Questions and answers on a binder for a Mesonia histidine phosphatase family protein

The target is a histidine phosphatase family protein from Mesonia, possibly shown here as a single domain.

Target sequence: MKYSFILLLTLFFACKEQKPSSTKEANIASAEAKESATQTIYYFIRHAEKDRSTDSKDPSLTEKGQQRAENWAKVLKDKNIDLVYSSDFKRTIQTATPTANLFSQEVKLYPVEKLNDINFQKETQGKTVLVVGHSDTTPKFVNLILGETKYKDINDNNNSNLYKVVVSKNGKKKSKLTRHPL

Starting binder, a 92-residue minibinder: MTEEEYNEIKEALKEIRYPKSEKEKKEILEARKEAYKGVSEKRLKEILKIREEKLKNEGDKLSPEDREFLEFSIELLKEYIEAVEYYKNLVK

Predicted structure:
């Protein structure tokens, strides 16, 4: 007799308590997901070590700089990066590339001539974004988003700063600076 | 940037003056080979306009070297956009 009593491992169905509590839990999870999806998270870094042996305006990374670019991908691996932006310079593009590859993203450009322009804001809204820049433009970009002069220019020998900036849907803004030596 | 686009831009850049060196022109283009793939043509045109406006409004305030780099960056974008448009029309 093929009675479904054993197949009535309805213990599995009964363990699917998700029906009554899942409606409430689904509503809570949906609200949390909706709120999370509306905030914007930026991670700002300066380009890694550049080649200083020439007078180029657009030098490449050194070997150490390439190792640091790879290390940034490791630092950021758990950050759910949706977009990767770089200024239009070889060293910043090279710094961004390992992280972009890790997240199956292309490196996108922002103009250093007009930081935080309207297209950048529209494209990044509600996303988690890596932004690679320079010793002067990176803190300036962060300050523009914050609406205050919180950060000064990065010292020339410092390639280790990570600026996290959170823009909430209601317009509240926060930032935190951490350091990540090789 | 497709191989055809890259080769066309490389040839066009030979005619564009950049006083630092021909080696640096090639290095600049090579670095953009991957980066421009992630940027829409519309967005590149917007960046081009922003750079052209900076040159027009502030070009005389730039150092000679910074002005020359900005001018080269403008010409590189123009050549890239033209190459993309050319090959897009060939495929239809």
């Amino acid at each position: 007799m093929k009675y479904s009593f054993i197949l009535l491992l309805t213990l599995f169905f009964a363990c699917k308590e998700q029906k009554p509590s899942s409606t409430k839990e689904a509503n809570i999870a949906s609200a949390e997901a909706k709120e999370s999806a509306t905030q914007t998270i930026y991670y700002f870094i300066r380009h890694a070590e550049k080649d200083r042996s020439t007078d180029s305006k657009d030098p490449s990374l050194t070997e150490k700089g390439q190792q640091r670019a790879e290390n940034w991908a490791k630092v950021l691996k758990d950050k759910n990066i949706d977009l990767v932006y770089s200024s239009d310079f070889k060293r910043t593009i090279q710094t961004a590339t390992p992280t972009a590859n890790l997240f199956s993203q292309e490196v996108k450009l922002y103009p250093v001539e007009k930081l935080n322009d309207i297209n950048f804001q529209k494209e990044t809204q509600g996303k988690t974004v890596l932004v690679v820049g320079h010793s002067d433009t990176t803190p300036k970009f962060v300050n523009l988003i914050l609406g205050e002069t919180k950060y000064k220019d990065i010292n020339d020998n410092n390639n280790s700063n990570l600026y996290k900036v959170v823009v909430s849907k209601n317009g509240k803004k926060k930032s935190k600076l951490t350091r990540h030596p090789l | 940037m497709t191989e055809e686009e890259y080769n066309e831009i490389k040839e066009a850049l030979k005619e564009i003056r950049y006083p630092k060196s021909e080696k640096e022109k090639k290095e600049i283009l090579e670095a953009r080979k991957e980066a421009y793939k992630g940027v829409s043509e519309k967005r590149l045109k917007e960046i081009l306009k922003i750079r052209e406006e900076k040159l027009k409004n502030e070009g005389d305030k730039l150092s000679p070297e910074d002005r020359e780099f900005l001018e080269f960056s403008i010409e590189l974008l123009k050549e890239y956009i033209e190459a993309v448009e050319y090959y897009k029309n060939l495929v239809k």

The structures and every rise, fall or tie in binding described here are computed estimates, not measurements.

Q: Step 1 is Phe69Glu, on the binder's helix 4. The reference is the best design so far, for now the starting binder, and a swap is carried forward only if it is predicted to beat it. Sort Phe69Glu into one of three bins: stronger binder, weaker binder, or no change.

A: Weaker binder, by a large predicted margin. Phe69 packs against the target's Lys57, Asp58 and Phe89. The model gives no reliable placement for Glu69. A likely reason is that a greasy ring gives way to a negative charge close to Asp58, which is also negative.

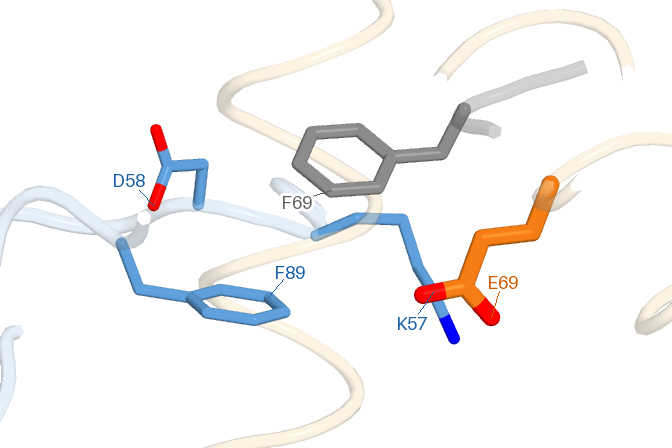
Phe69Glu laid onto the earlier design's pose, with the old side chain gray, the new one orange, and the target's Lys57, Asp58 and Phe89 blue. Dashes in these pictures mark polar contacts in a single prediction; only those that persist from model to model count as bonds in the text.

Q: Step 2 tries Arg43Phe, on helix 3. Is it likely to be harmful to binding?

A: Yes, likely very harmful, by the prediction. Arg43 forms a salt bridge with the target's Asp117. Phenylalanine has no charge to offer in return, which probably accounts for much of the loss, though its own position isn't modelled with confidence.

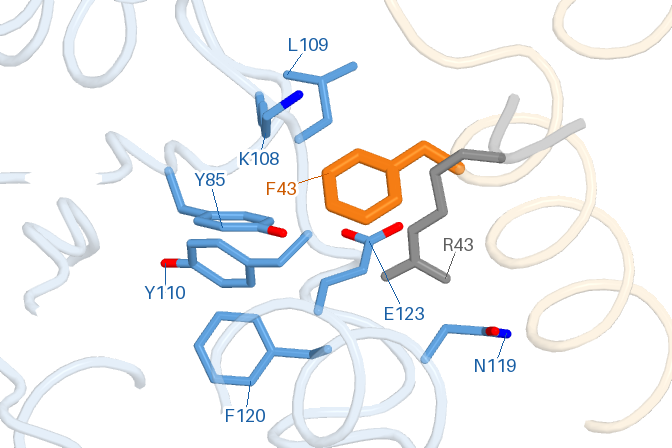
Arg43Phe laid onto the earlier design's pose, with target residues including Leu109, Asn119 and Glu123.

Q: Step 3 makes two swaps together, Gly38Trp + Ile50Tyr. Suppose someone swapped in both. Would that be an upgrade for binding?

A: No, a large predicted downgrade. Gly38 sits in the loop between helices 2 and 3, where its backbone hydrogen-bonds to the target's Lys108. Ile50, on helix 3, packs on Pro111, Glu113 and Lys114. Both newcomers are bulky aromatics that may not fit, but neither is placed confidently, and the pair can't say which one does the damage.

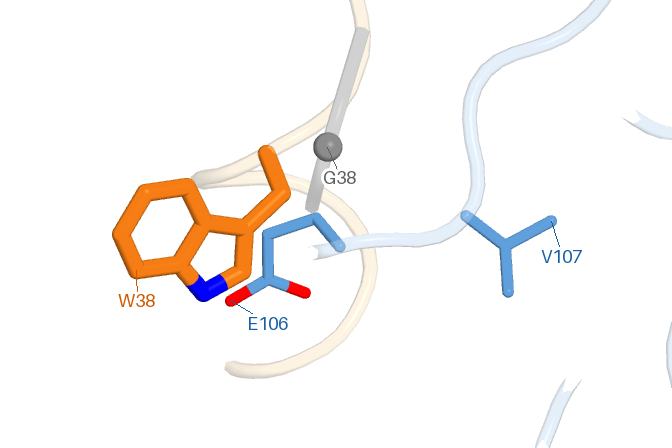
Gly38Trp laid onto the earlier design's pose, with the target's Glu106 and Val107.

Q: Step 4 returns to position 43 with Arg43Lys. What does it do to the strength of the complex?

A: It is predicted to weaken it, though less drastically than Arg43Phe did. Lysine keeps the positive charge that Arg43 uses against Asp117, yet its contacts can't be read reliably. Charge alone seems not to be enough here; arginine's larger, flatter head group may matter too.

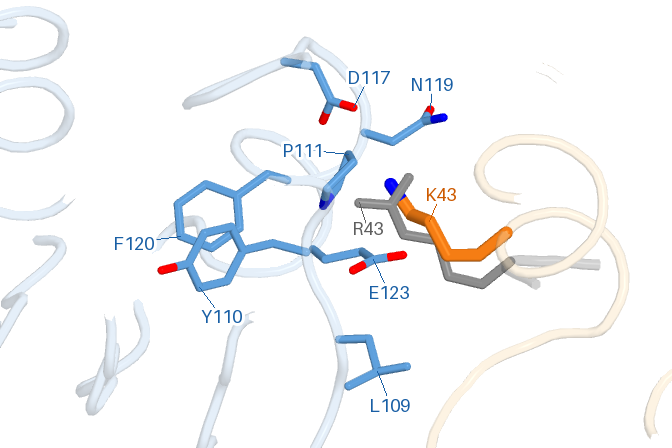
Arg43Lys, with target residues including Asp117, Asn119 and Glu123.

Q: Step 5 is Tyr36Ile, near the end of helix 2. How would you describe its impact on binding?

A: Strongly negative, most likely, according to the model. Tyr36 hydrogen-bonds to the target's Asp88 and packs on Asp88 and Leu109. Isoleucine could still offer a greasy surface to Leu109, but it has no polar group for Asp88, a plausible reason for the drop. Its actual contacts are unresolved.

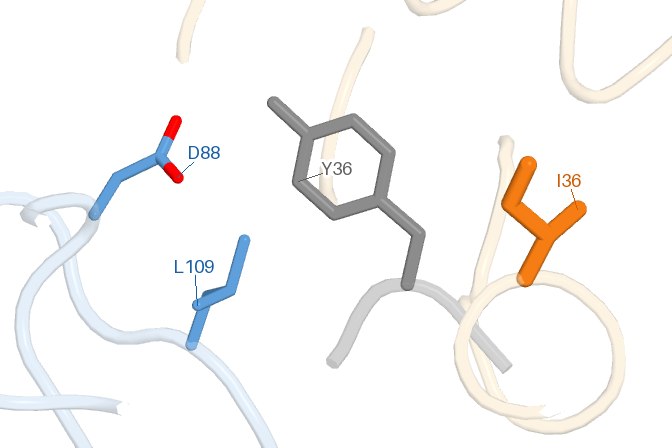
Tyr36Ile laid onto the earlier design's pose, with the target's Asp88 and Leu109.

Q: Step 6 is Glu46Met, on helix 3. Does this variant retain less affinity for the target than the reference?

A: Yes, it is predicted to retain much less. Glu46 hydrogen-bonds to the target's Asn119. Methionine is similar in length but nonpolar, so it probably can't replace that bond. The model doesn't settle where Met46 goes.

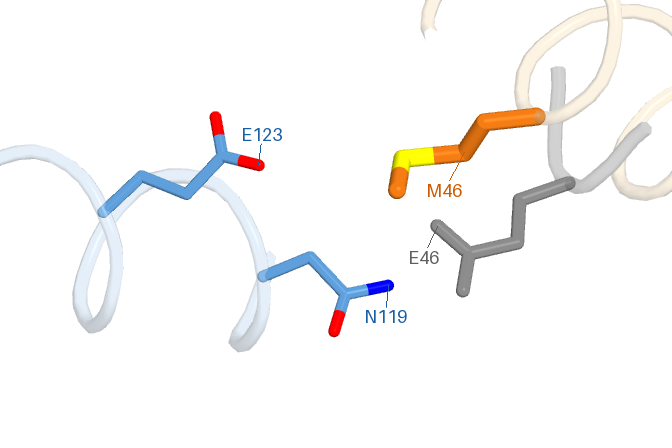
Glu46Met, with the target's Asn119 and Glu123.

Q: Step 7 is Arg32Asn, in the middle of helix 2. Stronger binder, weaker binder, or no change?

A: Weaker binder, again by a large predicted margin. Arg32 does a lot of work: salt bridges to the target's Asp58 and Asp88, a hydrogen bond to the backbone of Asp88, and packing on Asp88, Phe89 and Ile93. Asparagine is polar but shorter and uncharged, so it likely gives up the salt bridges. No dependable pose shows what it does instead.

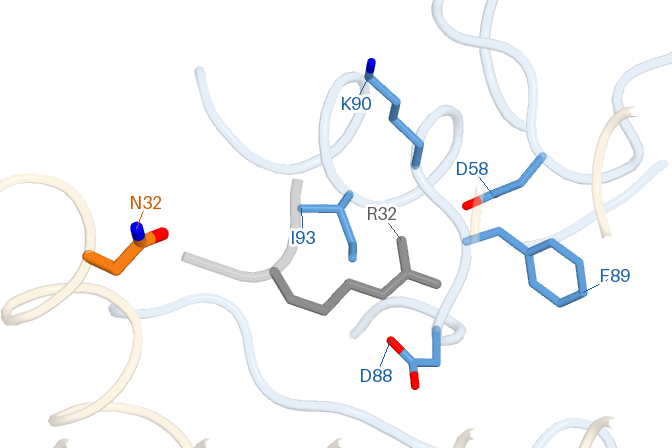
Arg32Asn laid onto the earlier design's pose, with target residues including Asp58, Asp88 and Phe89.

Q: Step 8 combines Arg32Ile + Arg43Asp. Is the pair likely to be harmful to binding?

A: Yes, likely very harmful, by the prediction. Arg32 pairs with Asp58 and Asp88, and Arg43 with Asp117. The swaps remove one positive charge and reverse the other, facing an acidic stretch of the target. That fits the loss, but the two effects can't be separated, and neither new side chain is confidently placed.

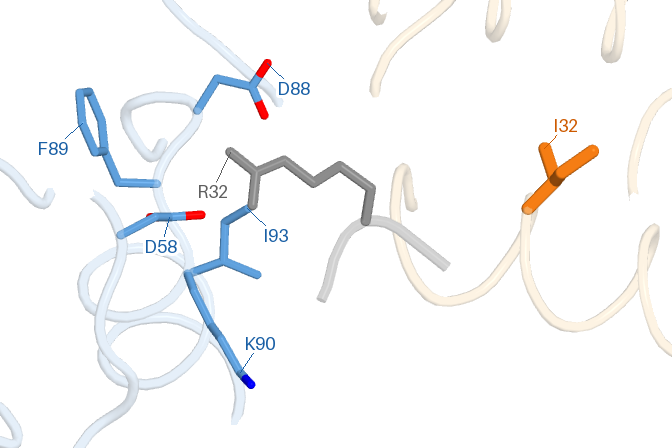
Arg32Ile laid onto the earlier design's pose, with target residues including Asp58, Asp88 and Phe89.

Q: Step 9 is Leu70Arg, on helix 4. Suppose someone swapped it in. Would that be an upgrade for binding?

A: Yes, a predicted upgrade, and Arg70 is carried into the reference. The contacts don't explain it well. Leu70 only grazes the target's Glu113, and so does Arg70, while Arg51 elsewhere loses its packing on Asp88. A positive charge in the neighborhood of Glu113 may help, but that is a guess.

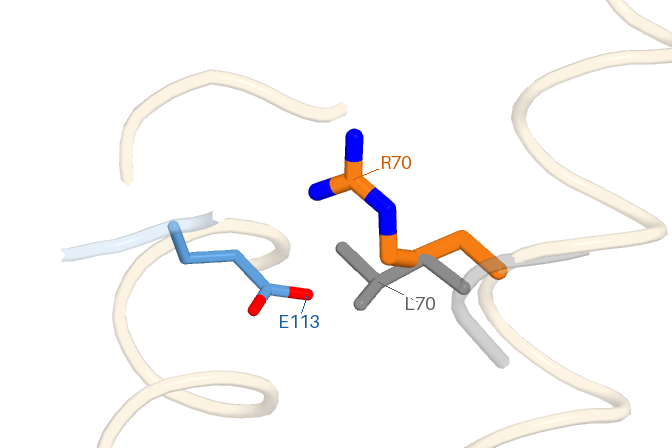
Leu70Arg, with the target's Glu113.

Q: Step 10 tries Phe69Glu again, now beside Arg70. What does it do to the strength of the complex?

A: It is predicted to weaken it greatly, just as before. Phe69 still packs on Lys57, Asp58 and Phe89, and Glu69 still lacks a trustworthy pose. The neighboring arginine doesn't rescue the acid, which fits the idea that this spot prefers a greasy side chain.

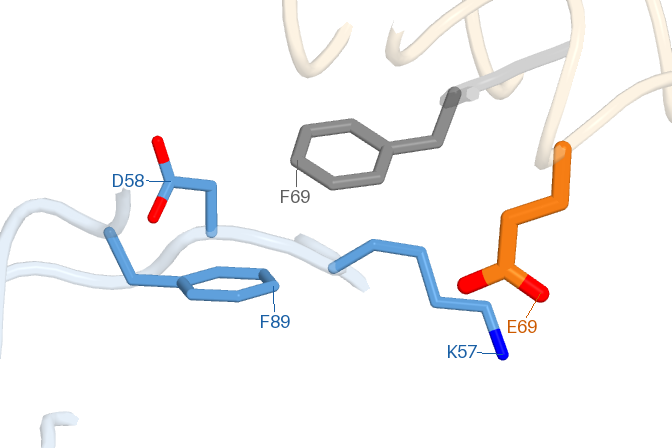
Phe69Glu in the design carrying Arg70, with the target's Lys57, Asp58 and Phe89.

Q: Step 11 pairs Glu24Asp, on helix 2, with Glu46Arg, on helix 3. How would you describe the impact of Glu24Asp + Glu46Arg on binding?

A: Strongly negative, most likely, in the model's estimate. Glu24 hydrogen-bonds to the target's Ser56, and Glu46 to Asn119. Aspartate keeps the charge but is shorter; arginine reverses the charge. Either could cost binding, and with both new contacts uncertain, the blame can't be divided.

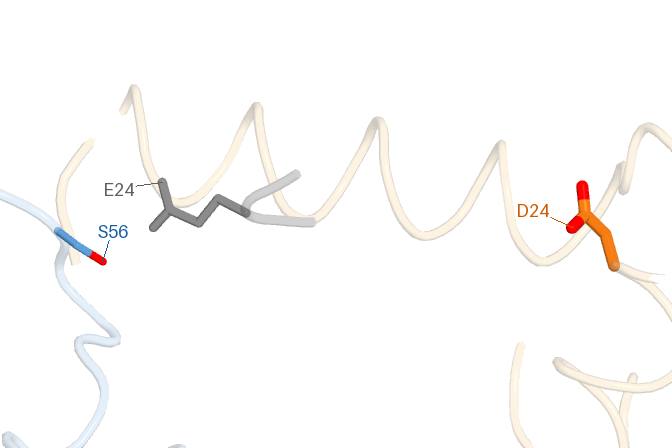
Glu24Asp laid onto the earlier design's pose, with the target's Ser56.

Q: Step 12 is Glu46Tyr alone. Does this variant retain less affinity than the reference?

A: Yes, much less, by prediction. Glu46 is again the residue bonded to Asn119. Tyrosine can hydrogen-bond, unlike methionine, so polarity by itself doesn't seem to satisfy this position. Its bulky ring and missing negative charge are possible reasons, but its pose is unclear.

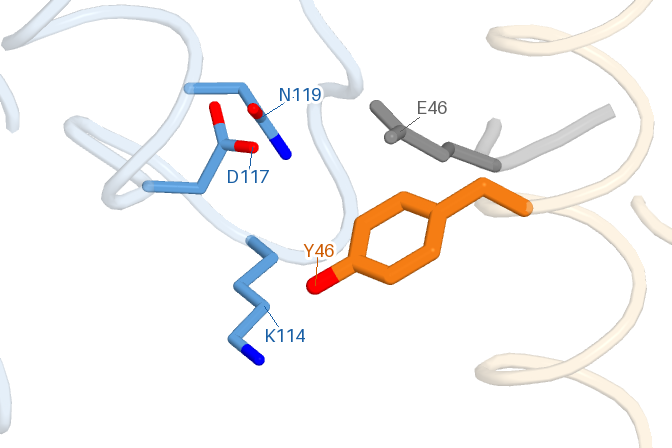
Glu46Tyr laid onto the earlier design's pose, with the target's Lys114, Asp117 and Asn119.

Q: Step 13 is Val39Gln, in the loop between helices 2 and 3. Stronger binder, weaker binder, or no change?

A: Stronger binder, by a large predicted margin, so Gln39 joins Arg70 in the reference. Val39 packs on the target's Lys108 and Leu109. Gln39 keeps that packing and its side chain adds hydrogen bonds to the backbone of Leu109 and to Glu123. Nearby, Ala35 gains a backbone-to-backbone hydrogen bond with Leu109, while some packing shifts around helix 2. The added polar contacts are the likeliest reason for the gain.

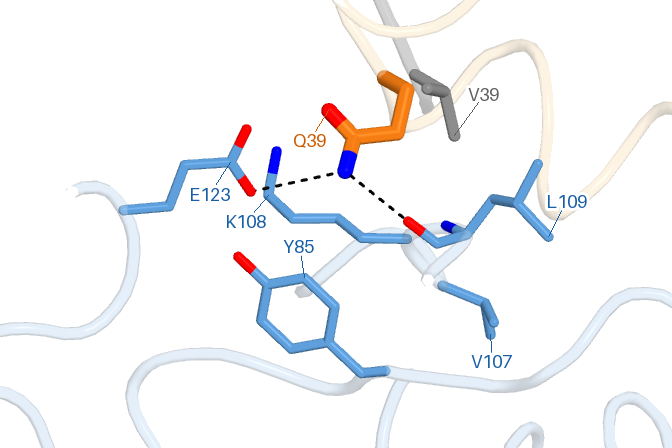
Val39Gln, with target residues including Lys108, Leu109 and Glu123.

Q: Step 14 is Arg32Lys. Is it likely to be harmful to binding?

A: Yes, likely harmful, though the predicted loss is smaller than with Arg32Asn. Lys32 keeps the salt bridges to Asp58 and Asp88 and the bond to Asp88's backbone, and even packs on Phe89 and Ile93. The losses lie elsewhere: the salt bridge from the binder's Glu27 to the target's Lys90, Ile28's packing on Asp58, and Ala35's backbone bond to Leu109. Those may explain the drop better than anything at position 32 itself.

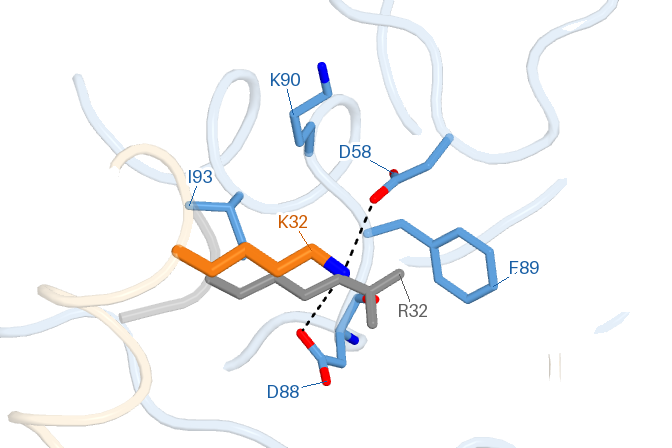
Arg32Lys, with target residues including Asp58, Asp88 and Phe89.

Q: Step 15 joins Arg43Asp with Ser73Thr, on helix 4. Suppose someone swapped in Arg43Asp + Ser73Thr. Would that be an upgrade for binding?

A: No, a large predicted downgrade. In this reference Arg43 forms salt bridges with both Asp117 and Glu123 and packs on Asn119. Aspartate would set negative against negative, a probable cause. Ser73 has no lasting contact with the target, but its swap wasn't tested separately, and neither new residue has a firm pose.

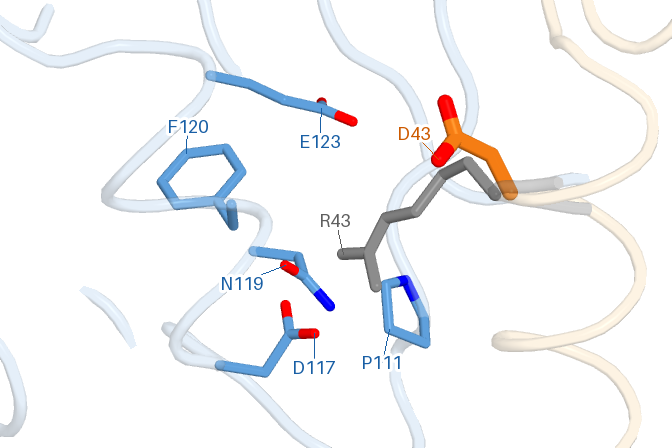
Arg43Asp laid onto the earlier design's pose, with target residues including Asp117, Asn119 and Glu123.

Q: Step 16 combines Glu34Val, on helix 2, with Phe69Val, on helix 4. What do Glu34Val + Phe69Val do to the strength of the complex?

A: They are predicted to strengthen it, and both are carried forward. Glu34 only brushes the target's Val107, whereas Val34 packs on Ile93 and Val107, greasy against greasy. Val69 keeps Phe69's packing on Lys57 and Phe89 but loses Asp58. The binder's Asp66 also gives up its salt bridge to Lys57. The new packing at 34 is a reasonable explanation, but the pair doesn't show how much each swap contributes.

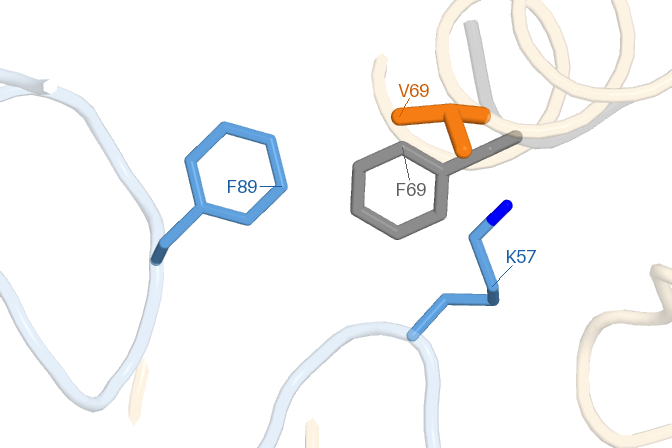
Phe69Val, with the old binder laid onto the new pose and the target's Lys57 and Phe89.

Q: Step 17 is Tyr87Trp, near the end of helix 4. How would you describe its impact on binding?

A: Negligible, most likely, by the model's estimate. Neither Tyr87 nor Trp87 holds a steady contact with the target, so exchanging one aromatic for another here has little to act on. The reference keeps Tyr87.

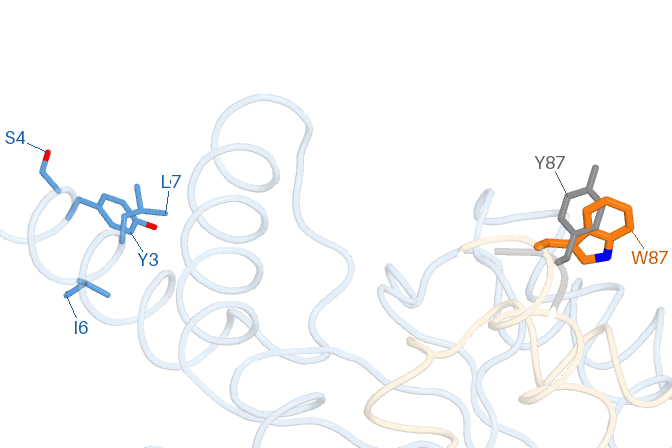
Tyr87Trp, with the target's Tyr3, Ser4, Ile6 and Leu7.

Q: Step 18 is Ala83Ser, also on helix 4. Does this variant retain less affinity than the reference?

A: No, it is predicted to retain about the same. Ala83 makes no steady contact with the target, and neither does Ser83. A small polar group away from the working surface seems to change little, and Ala83 stays.

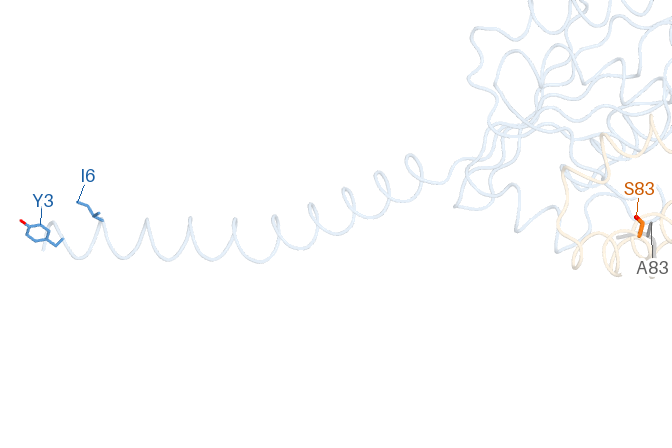
Ala83Ser, with the target's Tyr3 and Ile6.

The best design overall is the one from step 16, carrying Leu70Arg + Val39Gln + Glu34Val + Phe69Val. It is predicted to bind far more strongly than the starting binder.

Final binder: MTEEEYNEIKEALKEIRYPKSEKEKKEILEARKVAYKGQSEKRLKEILKIREEKLKNEGDKLSPEDREVREFSIELLKEYIEAVEYYKNLVK

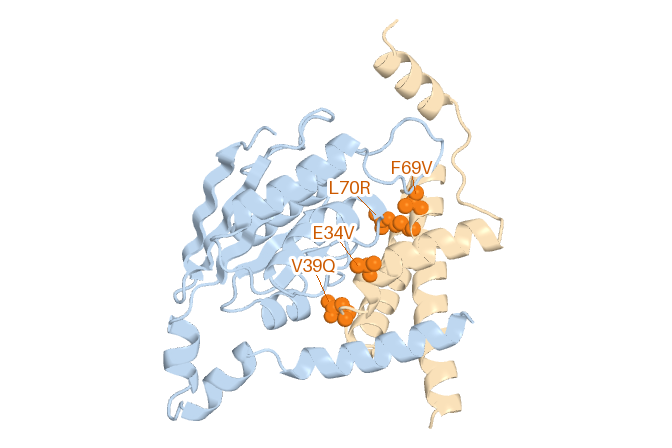
The whole final complex, with the target pale blue, the binder pale orange, and the side chains that differ from the start shown as orange spheres.

What does this target want from a binder? The predictions favor arginine at 32 and 43, facing Asp58 and Asp88 in one place and Asp117 and Glu123 in the other. Lysine is predicted to be weaker at both, and uncharged or acidic replacements fare worse still, though some of those were tested in pairs. Tyr36 appears to earn its place by serving both Asp88 and Leu109, and Glu46 by holding Asn119; no replacement tried at either position helps.

In the loop, Gln39 suits a spot that rewards both packing and hydrogen bonds. Its bond to Leu109's backbone persists in the final model, while the one to Glu123 does not. Position 69 favors a greasy side chain over an acid, and valine at 34 looks useful beside Ile93 and Val107, but those two valines arrived together. Arg70 is favored for reasons the contacts leave open. Ile47 and Ile50 also pack along Pro111; 47 was never varied, and 50 only alongside Gly38.

What to avoid, then, is losing positive charge opposite the target's acids, putting an acid at 69, or replacing Glu46. Swaps at 83 and 87, away from the contacts, are predicted to matter little.